# Shaping a minibinder against a DUF2750 domain protein

The target, a DUF2750 domain-containing protein from Salinisphaeraceae: MDDTENANTRAERFLREAADNQQVWGLTDGDGWAVCGDDDITTVVLWSQRPEAEAALPRFPGYATAAIEFVTLVEAILPALARHGVWVGANLTPELAGLDLDPEELRAALQDSRS

The starting design, a 94-residue minibinder: MRRFTARIRVIAYTPDGESTDDYEETIYEADLRRAKIRARYRAIRNGPFEELGDGDTVRISGEVIDDDDEDEVEPFEFKGLRHRKARPPRRKAV

Structure prediction before any mutation:
Amino acid sequence: MDDTENANTRAERFLREAADNQQVWGLTDGDGWAVCGDDDITTVVLWSQRPEAEAALPRFPGYATAAIEFVTLVEAILPALARHGVWVGANLTPELAGLDLDPEELRAALQDSRS
Amino acid sequence: MRRFTARIRVIAYTPDGESTDDYEETIYEADLRRAKIRARYRAIRNGPFEELGDGDTVRISGEVIDDDDEDEVEPFEFKGLRHRKARPPRRKAV
């Protein structure tokens, strides 16, 4: 195993696998999607693989993994995040480190990947 | 398979100011759309994000050109990439 993932490869993999799998994984408590961030920036946490979302569950008591269909992500969720100024954390580590992506830019990139 | 040239500009925005990196890549793909997708993925994967401080941002822009039909050009951008360190969860989502 000669390759260690970093923030760059995790974000690239999120884009590629979201399109390949036609779904992503978030964490929900029944009322909304899990977020992280500091005083200024709110970031929704999404993963392209369920086991990675599960690895973050210890940080989000009361949450469970939930699949988000690609169409729902592109057509509903990302536009809503853009309206509220909320970023997308793409395949973040369990410590919630990595790249935040602008939801409008992410939506455009995912639209390019549609058949 | 067709041969494409991707011309990429990466701009990093740090407290010290802007830094710019321009480069070209050769891409072999079935069509221009797929070449553009591959160019974007490579630009993100190879970007300078590990060298950035917490909260620094990167803008990627470029174009992909069909080497056998130079009138066929497809631009792309990814303007909102922000590197963040470990951070706490928050209570509620959007």
């Amino acid at each position: 195993m000669d390759d260690t993932e970093n923030a760059n490869t995790r974000a690239e993999r999120f884009l590629r696998e979201a399109a390949d799998n036609q779904q992503v994984w978030g964490l929900t408590d029944g009322d909304g999607w899990a977020v992280c961030g500091d005083d200024d920036i709110t970031t929704v946490v999404l993963w392209s693989q369920r086991p990675e979302a599960e690895a973050a569950l210890p940080r989000f008591p009361g949450y469970a993994t939930a699949a988000i269909e690609f169409v729902t992500l592109v057509e509903a969720i990302l536009p809503a995040l853009a309206r509220h100024g909320v970023w997308v954390g793409a395949n973040l580590t369990p410590e919630l480190a990595g790249l935040d992506l602008d939801p409008e830019e992410l939506r455009a990139a995912l639209q390019d990947s549609r058949s | 398979m067709r041969r494409f040239t991707a011309r990429i500009r990466v701009i990093a925005y740090t407290p010290d100011g802007e830094s710019t990196d321009d480069y070209e890549e050769t891409i072999y793909e079935a069509d221009l759309r797929r070449a553009k997708i591959r160019a974007r993925y490579r630009a993100i994967r190879n970007g300078p994000f590990e060298e950035l401080g917490d909260g620094d941002t990167v803008r990627i822009s470029g174009e992909v050109i069909d080497d056998d039909d130079e009138d066929e050009v497809e631009p792309f951008e990814f303007k909102g990439l922000r590197h963040r360190k470990a951070r706490p969860p928050r209570r509620k989502a959007v």

The binder's first helix lies against target E12, L15, R16, A109 and D112. A binder strand pairs with the target backbone around G98 and D100, and an arginine-rich tail continues past target L96 toward V35–D38. All structures and outcomes here are computational predictions, not experimental measurements. Each candidate is built on, and compared with, the best design so far, called the working design.

## The helix, the strand and the tail

R45Q/L81V leaves the modelled interface about as good as before. Binder Q45 hydrogen-bonds to target T9 and E12, where the arginine rested, while V81 trades contact with target L101 for W87 and a backbone bond to D100. The exchanges appear to balance, and the starting design stays.

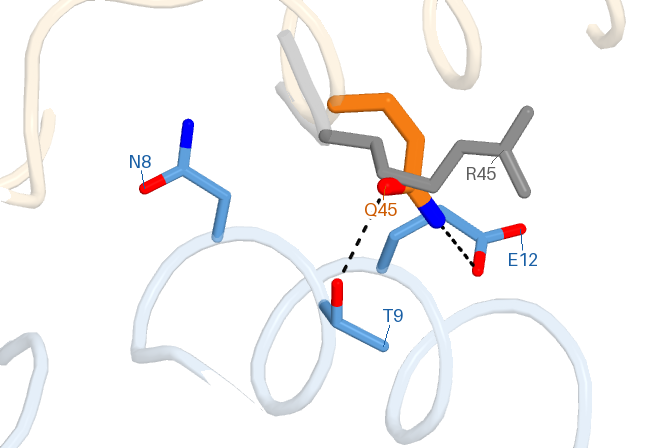
R45Q beside target N8, T9 and E12, with the old side chain in gray, the new one in orange and target residues in blue, as in all the close-ups. Only one of the repeated predictions is pictured each time, with dashes for its possible hydrogen bonds; the text goes by what most predictions agree on, which may be fewer bonds.

I44T/G47H/A93W scores far below the working design. Binder I44 had leaned on target E12, the G47 backbone had bonded to target N8, and A93 had paired with target W33. The candidate cannot be placed reliably on the target, so there are no new contacts to identify the cause.

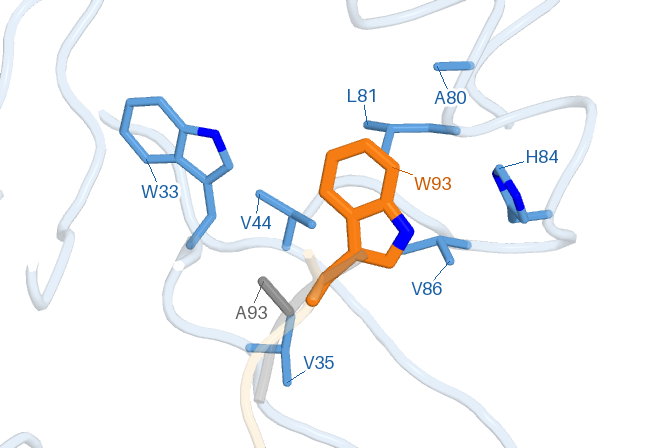
A93W among target W33, V35, L81 and H84.

With K79P/G80A, the modelled interface deteriorates sharply. Binder P79 touches target D102 and E105 but loses the lysine's backbone hydrogen bond to E105, while A80, like the glycine, only grazes the target. Proline has no amide hydrogen and restricts the backbone, which may suit this loop poorly.

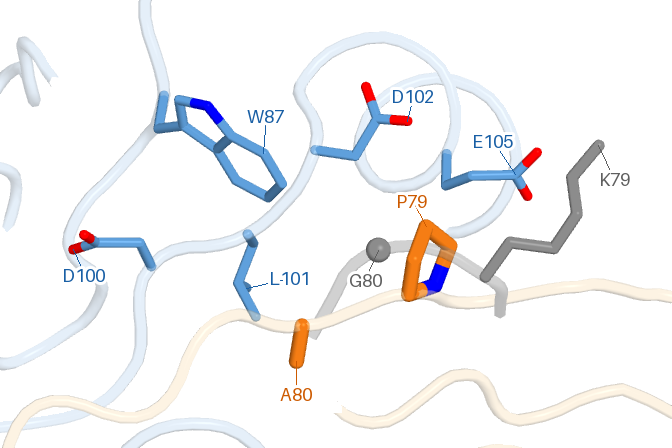
K79P/G80A near target W87, L101, D102 and E105.

F49W/R90I is predicted to impair binding severely. Binder W49 keeps the phenylalanine's contacts with target N8 and L99. I90 still lies along target V35–G37, but a hydrocarbon side chain cannot reproduce the arginine's hydrogen bonds to target T42 and the D38 backbone. That loss is a plausible cause, though the bulkier tryptophan may contribute.

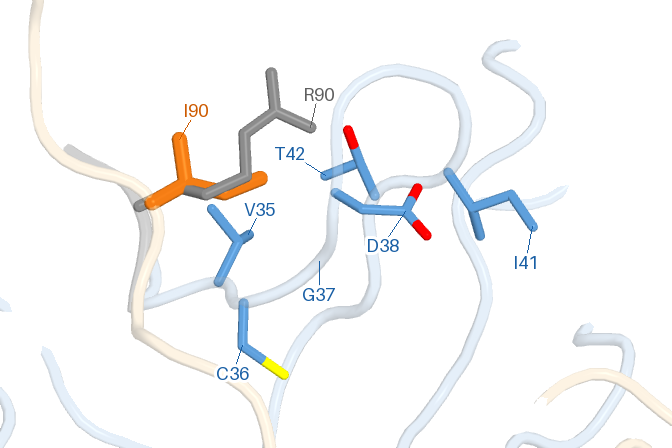
R90I beside target V35–D38 and T42.

E50D/A86E scores below the working design. Binder E86 gains a salt bridge with target R59, while the shorter D50 no longer reaches target N6. The new ion pair is apparently not enough to compensate, and the starting design still stands.

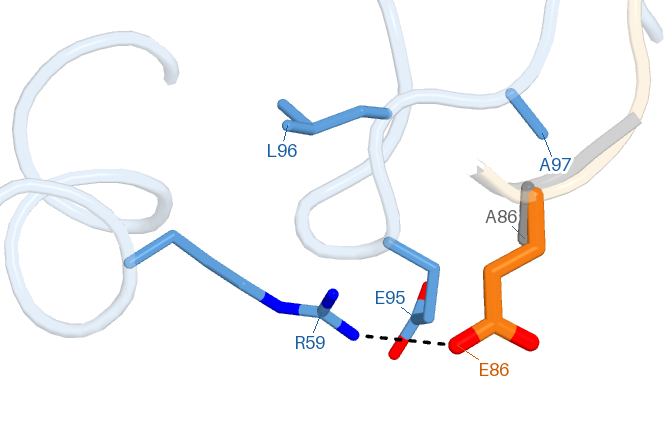
A86E near target R59, E95 and L96.

G80V/H83V is predicted to improve binding. Glycine scarcely met the target, whereas binder V80 covers the hydrophobic target residues L99 and L101. V83 gives up the histidine's contact with L99 and bonds to the backbone of target G98. Added nonpolar contact and valine's preference for strands could both help, and the pair enters the working design.

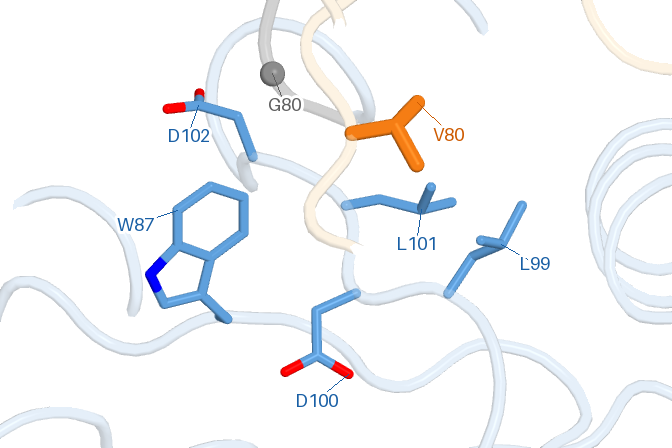
G80V beside target W87, L99 and L101.

## The helix face and the tail's arginines

R33G/R87K is predicted to be very damaging. Binder G33 loses the hydrogen bond to the target D112 backbone. R87 had bonded to target T43 and the E95 and L96 backbones and formed a salt bridge with D100, whereas K87 only pairs with target D38. Charge alone may not replace arginine's broad hydrogen-bonding group, although glycine could also weaken the helix.

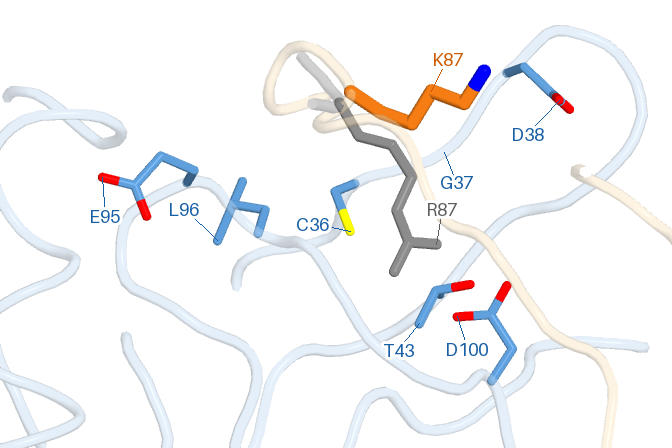
R87K among target D38, T43, E95, L96 and D100.

R33Y/E77L/V94I is predicted to be tolerated, with no clear gain. Binder Y33 bonds to the backbones of target D112 and S113, L77 replaces a like-charge approach to target E105 with simple contact, and I94 keeps target L81 but loses H84 and V86. Arginine seems dispensable at binder position 33, but the substitutions are not kept.

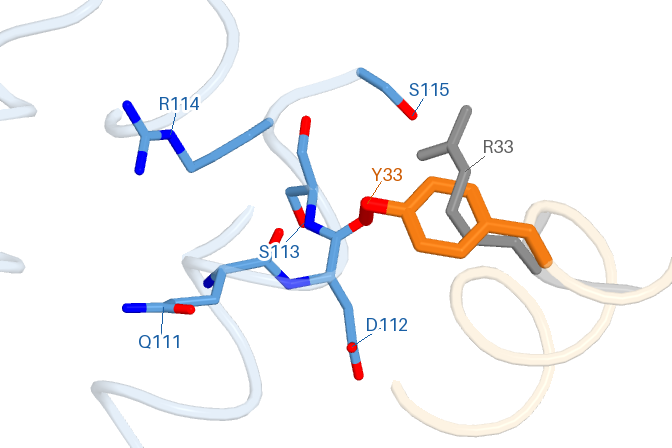
R33Y beside target D112, S113 and R114.

Y41F/R87L falls far below the working design. Binder Y41 had rested on target E12, L15 and R16, and R87 had held the polar network described above. Modelling finds no trustworthy arrangement for this complex. Leucine cannot make arginine's side-chain bonds, which fits the lysine result, but the missing tyrosine hydroxyl is not tested separately.

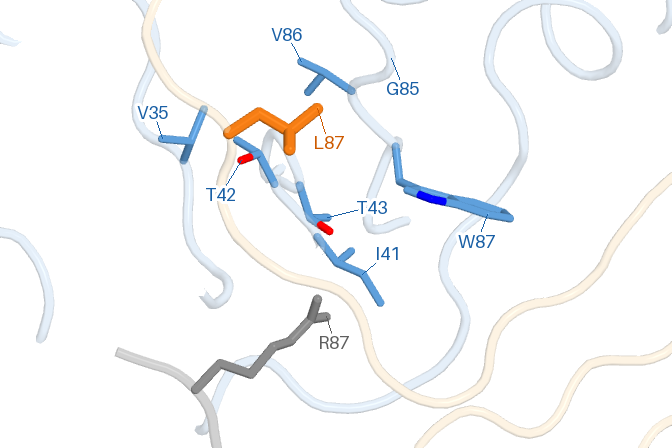
R87L, laid onto the earlier design's pose, near target V35, I41, T43 and W87.

## The loops flanking the strand and helix

With K79Q/R91D, the modelled interface deteriorates greatly. Binder K79 had touched target W87 and used its backbone to bond to target D102 and E105, while Q79 only brushes the surface. D91 makes no lasting contact where arginine had made little. As with proline, losing K79 accompanies looser backbone bonding, though adding an acid near an acidic target could also cost something.

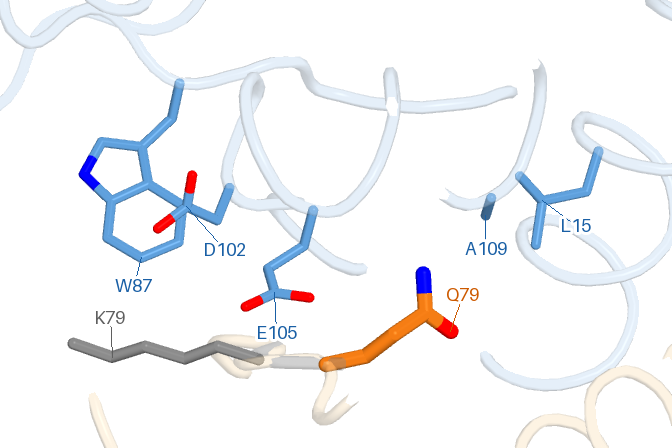
K79Q near target W87, D102 and E105.

F49N/V83S is predicted to impair binding. Binder N49 loses the ring's contacts with target N8 and L99, and binder F78 slips away from target L15 and A109. S83 keeps the backbone bond to target G98, though serine favors strands less than valine does. Either substitution could be responsible.

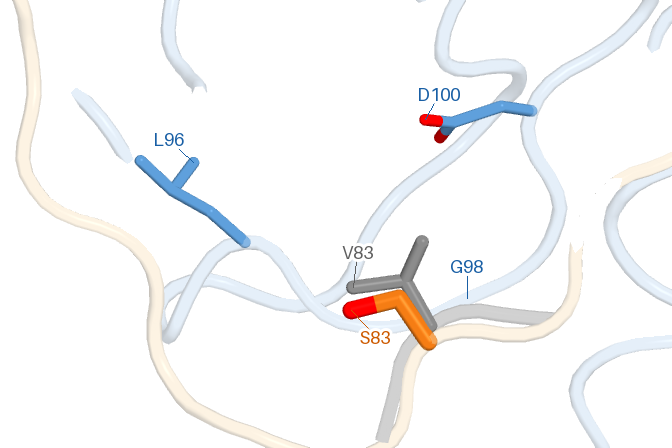
V83S beside target L96, G98 and D100.

R45T/N46F scores below the working design by a large margin. Binder T45 keeps the backbone bond to target N8 but loses the salt bridge with E12, and F46 finds no stable partner. Since glutamine was tolerated at position 45, the lost charge is an unlikely explanation by itself. A β-branched residue in the helix, or an aromatic ring with no target contact, may be the trouble.

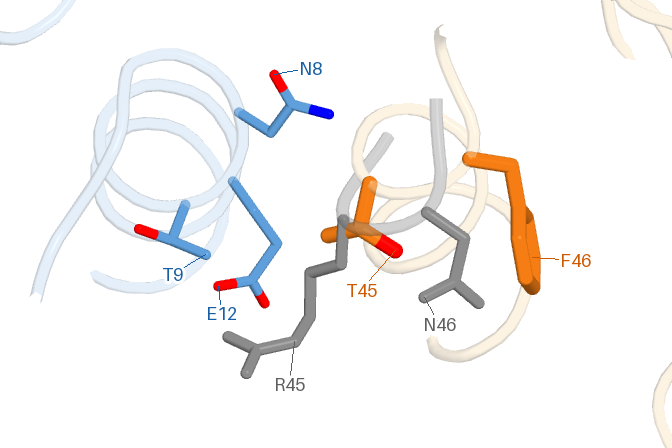
R45T/N46F near target N8, T9 and E12.

F49A/V80N/R91F is predicted to be advantageous, and it becomes the working design. Binder A49 replaces ring contacts with a backbone bond to target N8. N80 leaves target L99 and L101 to touch W87 and hydrogen-bond with D102, and F91 settles against target R59 and F60. The credit cannot be divided, but binder position 49 evidently need not be aromatic, nor position 80 hydrophobic.

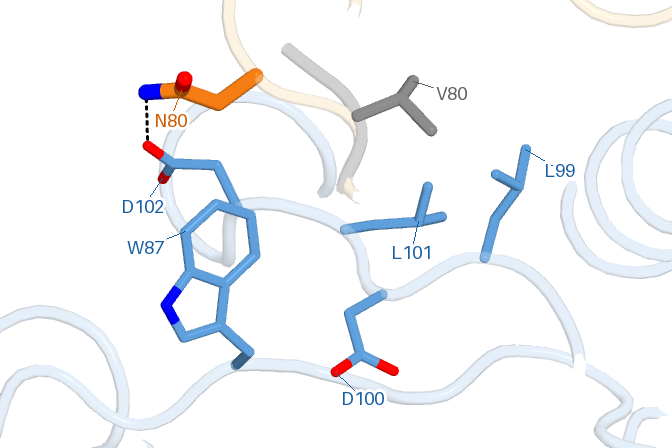
V80N among target W87, L99, L101 and D102.

## The helix contacts and the strand edge

R45Y/F78L makes no appreciable difference to the modelled interface and is not adopted. Binder Y45 stays against target T9 and E12, shedding both the E12 salt bridge and the repulsive approach to target R16. L78 keeps target E105 but loses L101, L106 and A109. New contacts by binder R87 may offset this loss.

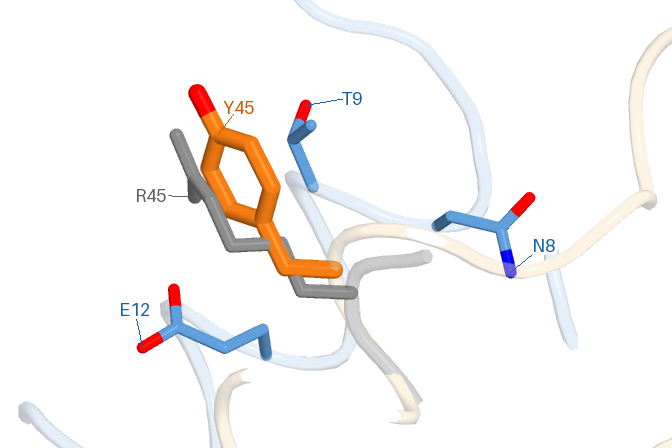
R45Y beside target N8, T9 and E12.

With R40F/P88D, the modelled interface improves, and both substitutions are carried forward. Binder F40 gives up a salt bridge with target D112 and lies across target L15 and A109, a nonpolar patch suited to a ring. D88 forms a salt bridge with target R59, where proline had no steady contact. Both look chemically favorable, though neither is tested alone.

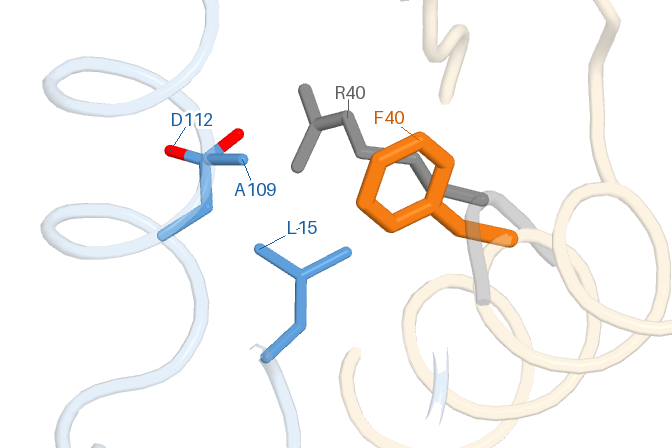
R40F near target L15, A109 and D112.

P48L/V83I is predicted to impair binding greatly. Binder L48 only skims target N8, as the proline did, and I83 touches target L99, as the valine did. Binder F40 loses target L15, but the contacts do not really explain so large a drop.

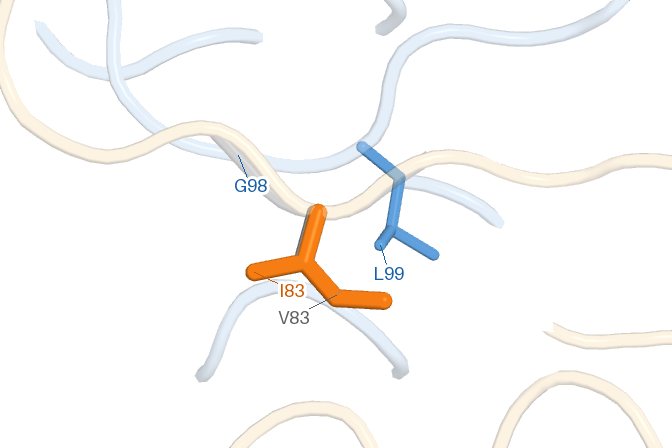
V83I beside target G98 and L99.

## What this target wants from a binder

The best design carries R40F/F49A/G80N/H83V/P88D/R91F and scores far above the start, with a confidently predicted interface.

Its sequence is: MRRFTARIRVIAYTPDGESTDDYEETIYEADLRRAKIRAFYRAIRNGPAEELGDGDTVRISGEVIDDDDEDEVEPFEFKNLRVRKARDPRFKAV

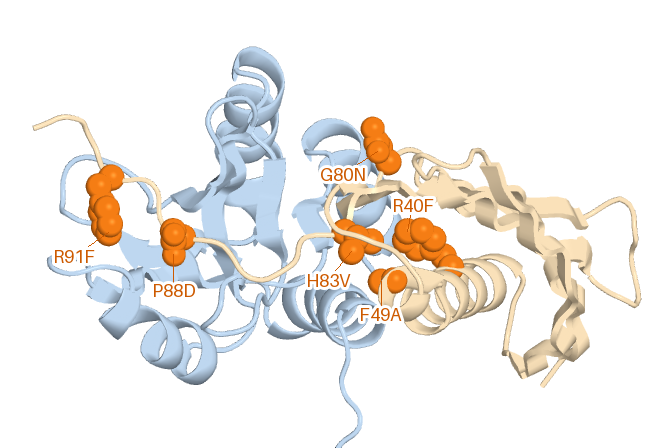
The final complex, with the target in pale blue, the binder in pale orange and side chains that differ from the start as orange spheres.

On the binder's helix, the predictions favor aromatic and hydrophobic side chains: F40 over target L15 and A109, Y41 against target E12, L15 and R16, and I44 by target A11 and E12. Binder K36 pairs with target D112 at the edge. Position 45 accepts arginine, glutamine or tyrosine, and position 33 arginine or tyrosine.

Along the binder's strand and its approach, the predictions favor preserving the backbone bonds from K79, N80, R82 and R84 to target E105, D102, D100 and G98, with valine at position 83 beside target L99. Binder F78 covers target L101, L106 and A109, although a candidate with leucine there holds level.

In the tail, the models favor arginines at binder positions 87 and 90, bonding to the target backbone and to D100 and T42, with P89 against target F60 and L96 and an aspartate at 88 facing target R59. Binder F91 is retained, but its contacts do not persist in the final model.

The predictions argue against replacing binder K79, R87 or R90, putting serine or isoleucine at 83, or placing threonine at helix positions 44 and 45. Each of these was tested alongside other substitutions, so they are cautions rather than isolated effects.